Side-chain replacements in a minibinder against exodeoxyribonuclease III

The starting design is a 75-residue minibinder modelled against exodeoxyribonuclease III from Percomorphaceae, a group of fishes. Every structure and outcome here is a model's prediction, untested by experiment.

Target sequence: MSLTKLTTWNVKGINNIVKRRKILSSLKKEGAHIAFLQETHLSDFEHAKLRRDWLDQVFYSSFNSKSRGVAILLHKRLPFTLEKCYKDSEGRYVIISGLLYGEKLILGCIYSPNTFEASFYSKLIAPELDQNPDK

Starting binder sequence: MEKVIIILPFQDEDGKIILLPAKVERTEEELKKLIKRLREILKKFSAIAVEGANRIEAEVDLDNGEIVKYKAIDD

Here is the predicted structure of the unmutated complex.
Amino acid sequence: MSLTKLTTWNVKGINNIVKRRKILSSLKKEGAHIAFLQETHLSDFEHAKLRRDWLDQVFYSSFNSKSRGVAILLHKRLPFTLEKCYKDSEGRYVIISGLLYGEKLILGCIYSPNTFEASFYSKLIAPELDQNPDK
Amino acid sequence: MEKVIIILPFQDEDGKIILLPAKVERTEEELKKLIKRLREILKKFSAIAVEGANRIEAEVDLDNGEIVKYKAIDD
């Protein structure tokens, strides 16, 4: 029963390469298994370049290089097997579903003002929770 | 019923960063209970919601979806 280290970080823009390197270096130093970044301000191309030899899985949703953007970064030692990835086209959320140690794991990174509306979660999350309904 | 771990860190409109790992039954009814519970936690109190912080580091037990410890950082 090992503990999993998570970091969630509103980085308020990392299009600046010096700041980006500092953020990633800090995550490596603390040993984060899973990192959730909000307000990355990165394009798709720039998000893809977050990958490192120690961060082998990167999932993201982009808007543009000046605003929004979310990412989920997985450490190479976390044996996550991706099954599904949901993301919007406006850089506000990315949700991944898959297996870790034989169990279902759903990870979401969401940057949105108070979005605890049932329709948001049921539209995005409930399909991953739905077993074969027989009724 | 298979249970799943859901981890949804987000920032609310007050600028708080919220980390709520949960392990739930795979039913629509349990999902509705989770959403309702999240609303109640945010209204009253959240054990890991911290004003002024832009980063939370946490250790989570994935077997039960509980936060074992956390540290909030303002940088």

The binder sits by pairing strands with the target. Its strand 1 hydrogen-bonds through the backbone to target K104, I106 and G108, and its strand 4 does the same with target T4, L6, T8 and N10. Binder I7 lies against target L6, F36 and L107, while the binder's helices reach target F116, Y121 and L129. Each new design is made from the best so far, called the parent, and all replacements are in the binder.

The first design carries I5K, I56Q, E59Y and D61H, and is predicted to be a large regression from the parent. It yields no reliable bound structure, so its contacts cannot be read. In the parent, I5 in strand 1 rests against target L105 and I56 in strand 4 against target T8, while E59 and D61 lie by target L3. Putting polar side chains in place of both isoleucines may undermine the paired strands. The starting design remains the parent.

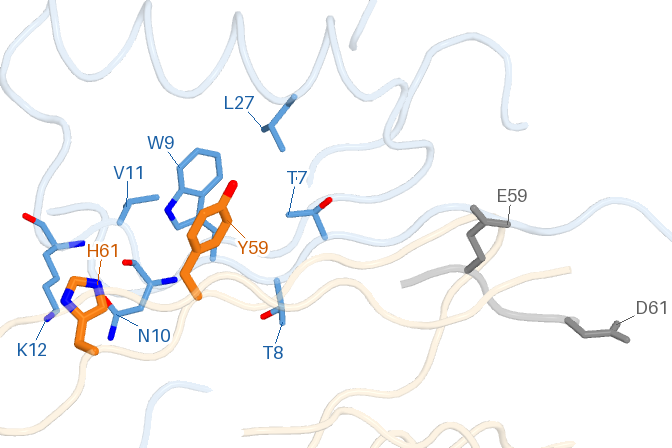
E59Y and D61H, with the variant laid onto the earlier pose near target T7 to K12 and L27; old side chains are gray, new ones orange and target residues blue. Only one of the repeated predictions is pictured each time, with dashes for its possible hydrogen bonds; the text goes by what most predictions agree on, which may be fewer bonds.

Where L8F, P9A and Q11N are made in strand 1, along with I35L in helix 1, predicted affinity climbs. Proline has no backbone NH to donate, and A9 now hydrogen-bonds with target G108 and I110 while still touching target F36. N11 keeps the hydrogen bond to target N10 and adds backbone bonds with target I110 and S112. F8 trades target Y121 for I110 and I125, and L35 also moves to target I125 as the pose shifts. Longer strand pairing is a plausible cause, though no single replacement can be credited. This design becomes the parent.

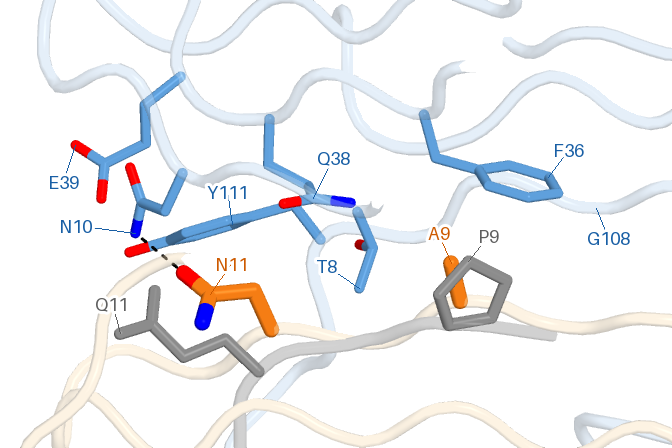
P9A and Q11N, with target T8, N10, F36, Q38, G108 and Y111.

The pair K36D and N54L is likely to be strongly detrimental to binding. In strand 4, L54 keeps the backbone bond to target N10 and adds contact with target K12. In helix 1, D36 loses a marginal contact with target K135, and the pose shifts. Leucine may suit these polar surroundings poorly, or the charge reversal may unsettle the helix. Neither replacement is kept.

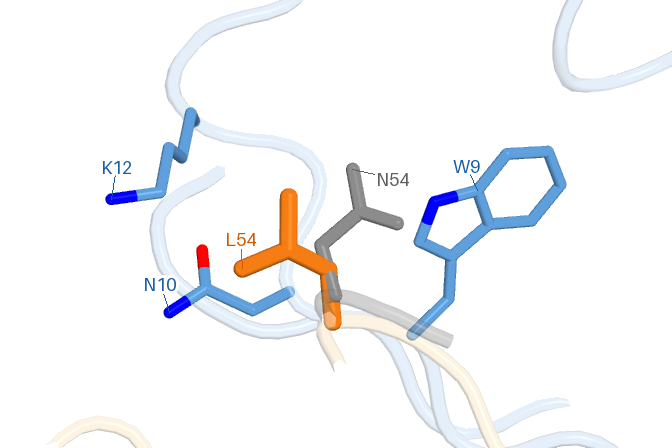
N54L beside target W9, N10 and K12.

The design with E28W and L62I comes out at predicted parity with the parent. W28 gives helix 1 new contacts with target L129 and N132. The loop residue I62 stays against target T4 and reaches target L100, but gives up the backbone bond to target S2. Extra contact at the margins brings no apparent net benefit, and the parent stays.

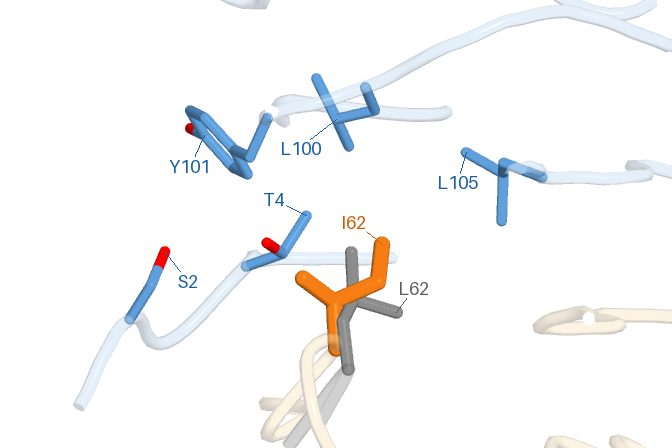
L62I among target S2, T4, L100, Y101 and L105.

Relative to the parent, A9F, E28A, L35I and D63E make a poorer binder in the model. F9 retains the backbone bonds and spreads from target F36 onto L6 and T8, but the pose shifts: binder I7 leaves target F36, and binder N11 loses its hydrogen bond to target N10. The ring may be crowding its neighbors. I35 adds contact with target Y121, while A28 and E63 have no lasting partner. The set is dropped.

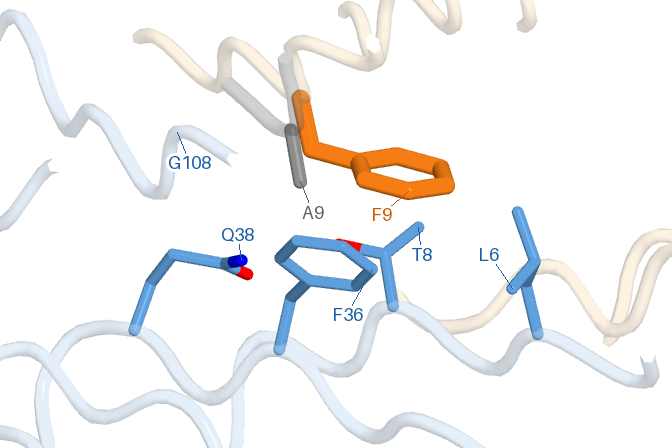
A9F with target L6, T8, F36, Q38 and G108.

Computed for L19Y, R26A, N54D and V60A: much weaker binding. Y19 in strand 2 hydrogen-bonds to target T8 and touches target F36, and D54 forms a salt bridge with target K12. A60 still meets target L6, and A26 is clear of the target. However, binder I7, R55 and I56 lose contact with target F36, T7 and T8, respectively. The new polar bonds may come at the cost of close fit along the strands. The parent is unchanged.

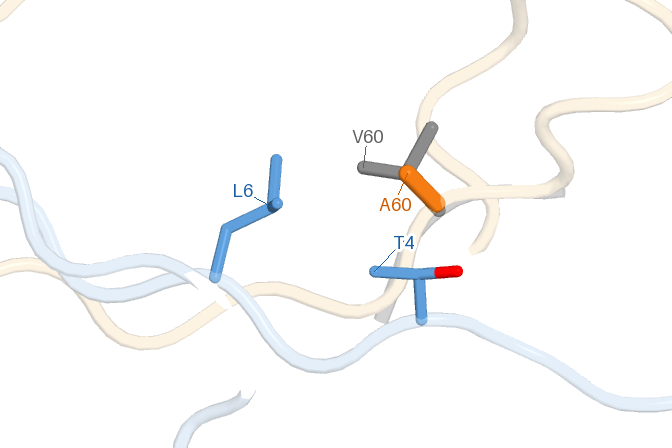
V60A next to target T4 and L6.

The next design, with I6L and R37N, is a large predicted improvement on the parent. L6 in strand 1 lies against target I106 just as the isoleucine did, and loop position 37 makes no lasting contact before or after. Binder F8 gains contact with target I106, while binder L62 loses its backbone bond to target S2. Leucine may let strand 1 settle more snugly, but these small differences do not account for so large a gain. Both replacements are carried forward.

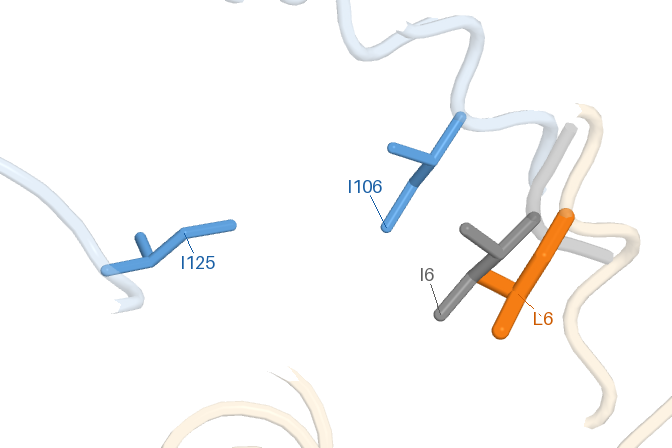
I6L with target I106 and I125.

With K16E, R26I, R39K and E57I in place, modelled affinity rises. In strand 4, E57 sat close to target E30, acid against acid, and I57 keeps the contact without the like charge. Relief of that repulsion is the most evident explanation, although it is not tested alone. E16 and I26 in strand 2 stay off the target, and K39 in helix 2 only grazes target Y121. This design is the new parent.

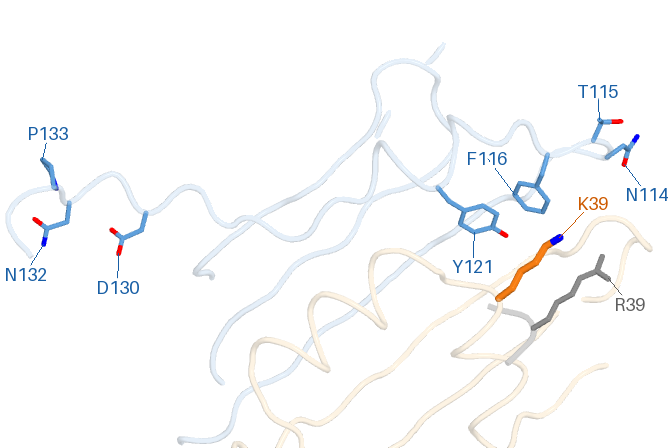
R39K with target N114, T115, F116, Y121 and nearby residues.

Combining I5D and N37L is expected to be very detrimental to binding. D5 keeps the backbone bonds to target K104 and I106, but puts a carboxylate against the hydrophobic target L105 and near the acidic target E103. L37 has no lasting partner, and neighboring binder L38 loses target I110. Both lysine and aspartate at position 5 have now appeared in much poorer designs, which suggests the site needs a nonpolar side chain. The pair is discarded.

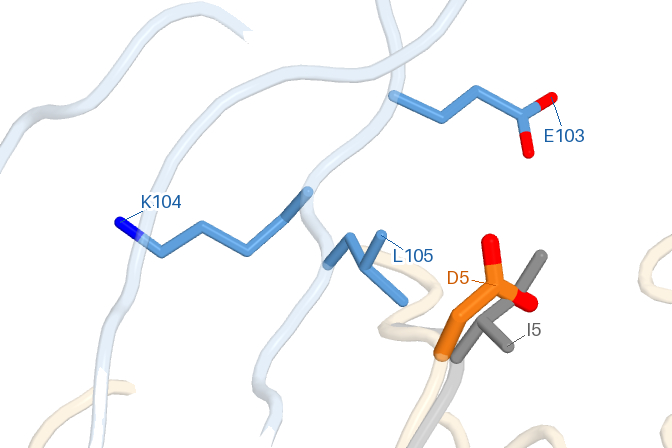
I5D beside target E103, K104 and L105.

For I56M with D63E, the prediction is parity. M56 keeps the backbone pairing with target T8 but loses the side-chain contact, and E63 gives up a faint touch on target M1. Binder I17 also leaves target T8, and binder K23 loses its salt bridge to target E103. These contacts seem dispensable in this setting, and the parent is retained.

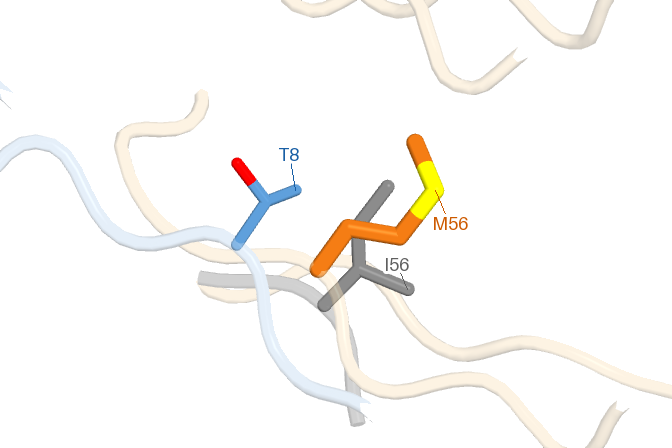
I56M next to target T8.

Compared with the parent, E2G and K32M give a far poorer predicted binder. E2, at the start of strand 1, only brushed target K104, and G2 does not reach it. Position 32 in helix 1 has no lasting contact either way. The contacts do not explain the loss, though glycine may loosen the strand. Neither change is adopted.

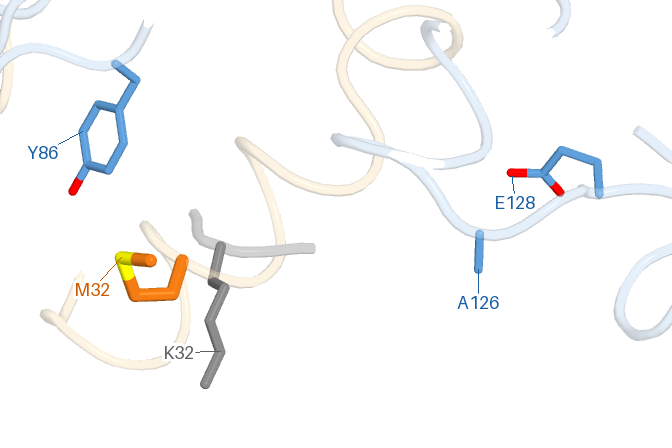
K32M with target Y86, A126 and E128.

Computed for N11S, K33E, L38I and K39F: a steep fall in affinity. S11 preserves the hydrogen bonds of the asparagine but no longer reaches target Y111. In helix 2, I38 leaves target I110 for Y121, which F39 also meets, while E33 stays off the target. Contact with target Y121 may be a poor exchange for the grip on I110 and Y111. The parent stands.

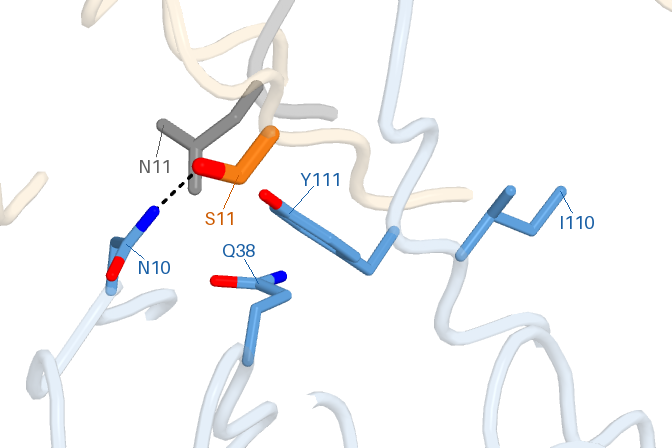
N11S among target N10, Q38, I110 and Y111.

A design bearing L19K, I56W, V60I and L62Y is a large predicted regression. K19 loses the leucine's hydrophobic contact with target L6. W56 and I60 keep the strand 4 pairing, and Y62 gains contacts with target S2, L100 and Y101. Yet binder R55 leaves target T7, and binder E59 and V68 leave target L3. The added bulk may displace strand 4, and the lysine may be unwelcome beside a nonpolar patch. These replacements are set aside.

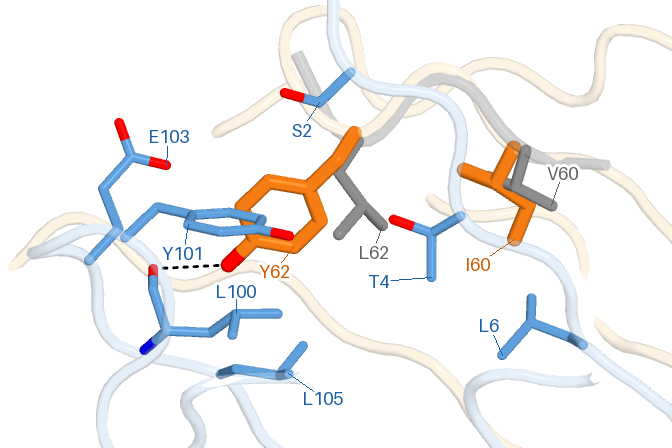
L62Y and V60I with target S2, T4, L6, L100, Y101 and L105.

Where L6M, I17Q, K39F and I41K are made, predicted affinity drops sharply. M6 still touches target I106, Q17 in strand 2 adds hydrogen bonds to target T8 and Q38, and F39 spreads over target E117, A118 and Y121. K41 has no lasting partner, so any harm from it may lie within the binder's fold. Binder L38 loses target I110, as it did in the other design containing F39. The parent is kept.

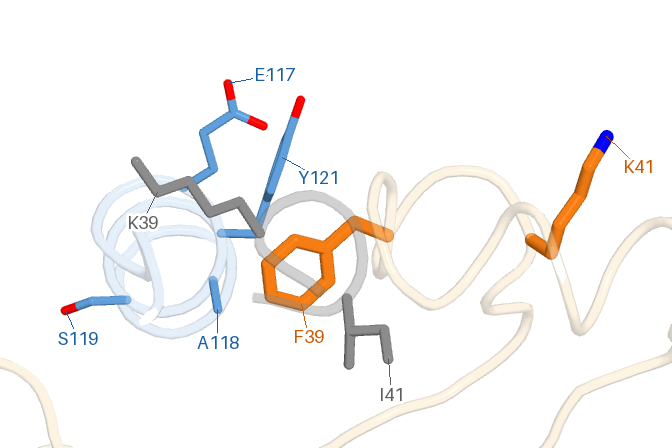
K39F and I41K, with the old binder laid onto the new pose, near target E117, A118, S119 and Y121.

The set V4N, L35E, N37R and N54K is likely to be highly detrimental to binding. N4 in strand 1 keeps target K104 but loses I106. E35 moves from the edge of target I106 to the fringes of K123 and L124, R37 finds no lasting partner, and K54 keeps the backbone bond to target N10. The pose shifts, with binder F8 leaving target I106 and binder L38 leaving target I110. Polar groups at positions 4 and 35 plausibly break up this hydrophobic cluster. Nothing is carried forward.

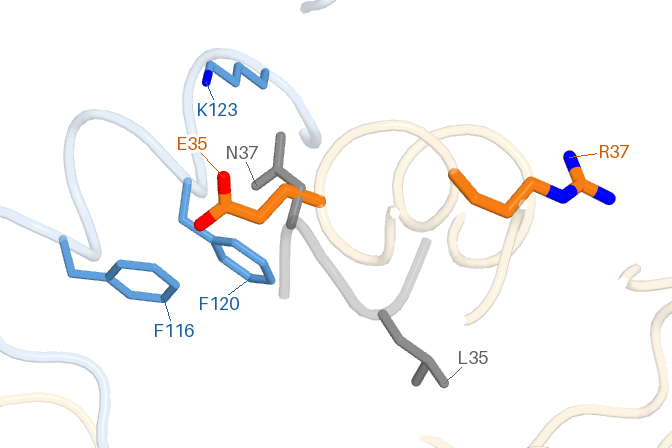
L35E and N37R, with the old binder laid onto the new pose, near target F116, F120 and K123.

The design with L6R, N11S, S46D and N54K shows a large predicted loss of affinity. R6 brings a charge against target I106, and S11 again loses target Y111. K54 keeps its backbone bond but may be repelled by nearby target K12, while loop residue D46 stays off the target. Binder I7 and L19 also lose target L105 and L6, respectively. The backbone bonds at the replaced sites survive, which points to side-chain fit as the problem. The parent stays.

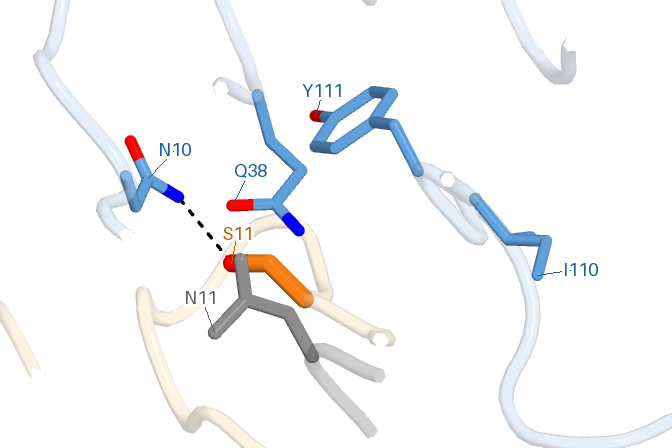
N11S with target N10, Q38, I110 and Y111.

The best design overall is therefore that parent, carrying I6L, L8F, P9A, Q11N, K16E, R26I, I35L, R37N, R39K and E57I. It has a confidently modelled interface and is predicted to bind far better than the start.

Final binder sequence: MEKVILIFAFNDEDGEIILLPAKVEITEEELKKLLKNLKEILKKFSAIAVEGANRIIAEVDLDNGEIVKYKAIDD

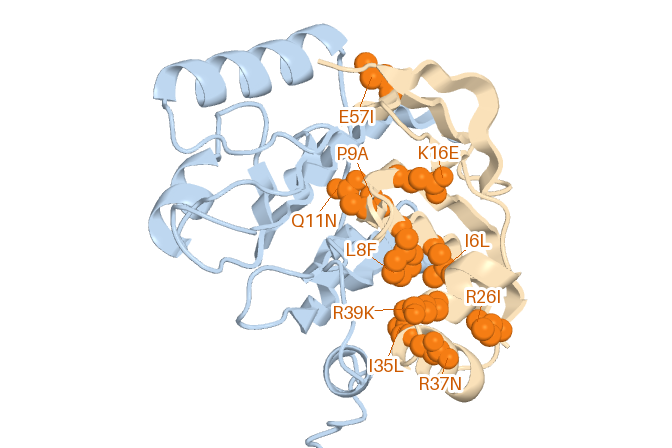
The final complex, with the target pale blue, the binder pale orange and side chains that differ from the start as orange spheres.

The predictions favor a binder that pairs strand 1 with target K104 to S112 and strand 4 with target T4 to N10. Along strand 1 they favor nonpolar V4, I5, L6, I7 and F8 against target L105, I106, L107 and I110, then a small residue with a free backbone NH at position 9, and asparagine at 11 to reach target N10 and Y111. Binder L19 and L38 extend the hydrophobic contact to target L6 and I110. In strand 4, the best design has an uncharged side chain at 57 beside target E30, and keeps N54, since every design replacing it fares much worse.

The predictions disfavor charges at positions 5 and 6, proline or a large ring at 9, and new hydrogen bonds or bulk gained at the expense of the central packing. Because the replacements all come in groups, each of these preferences is an inference from the pattern across designs.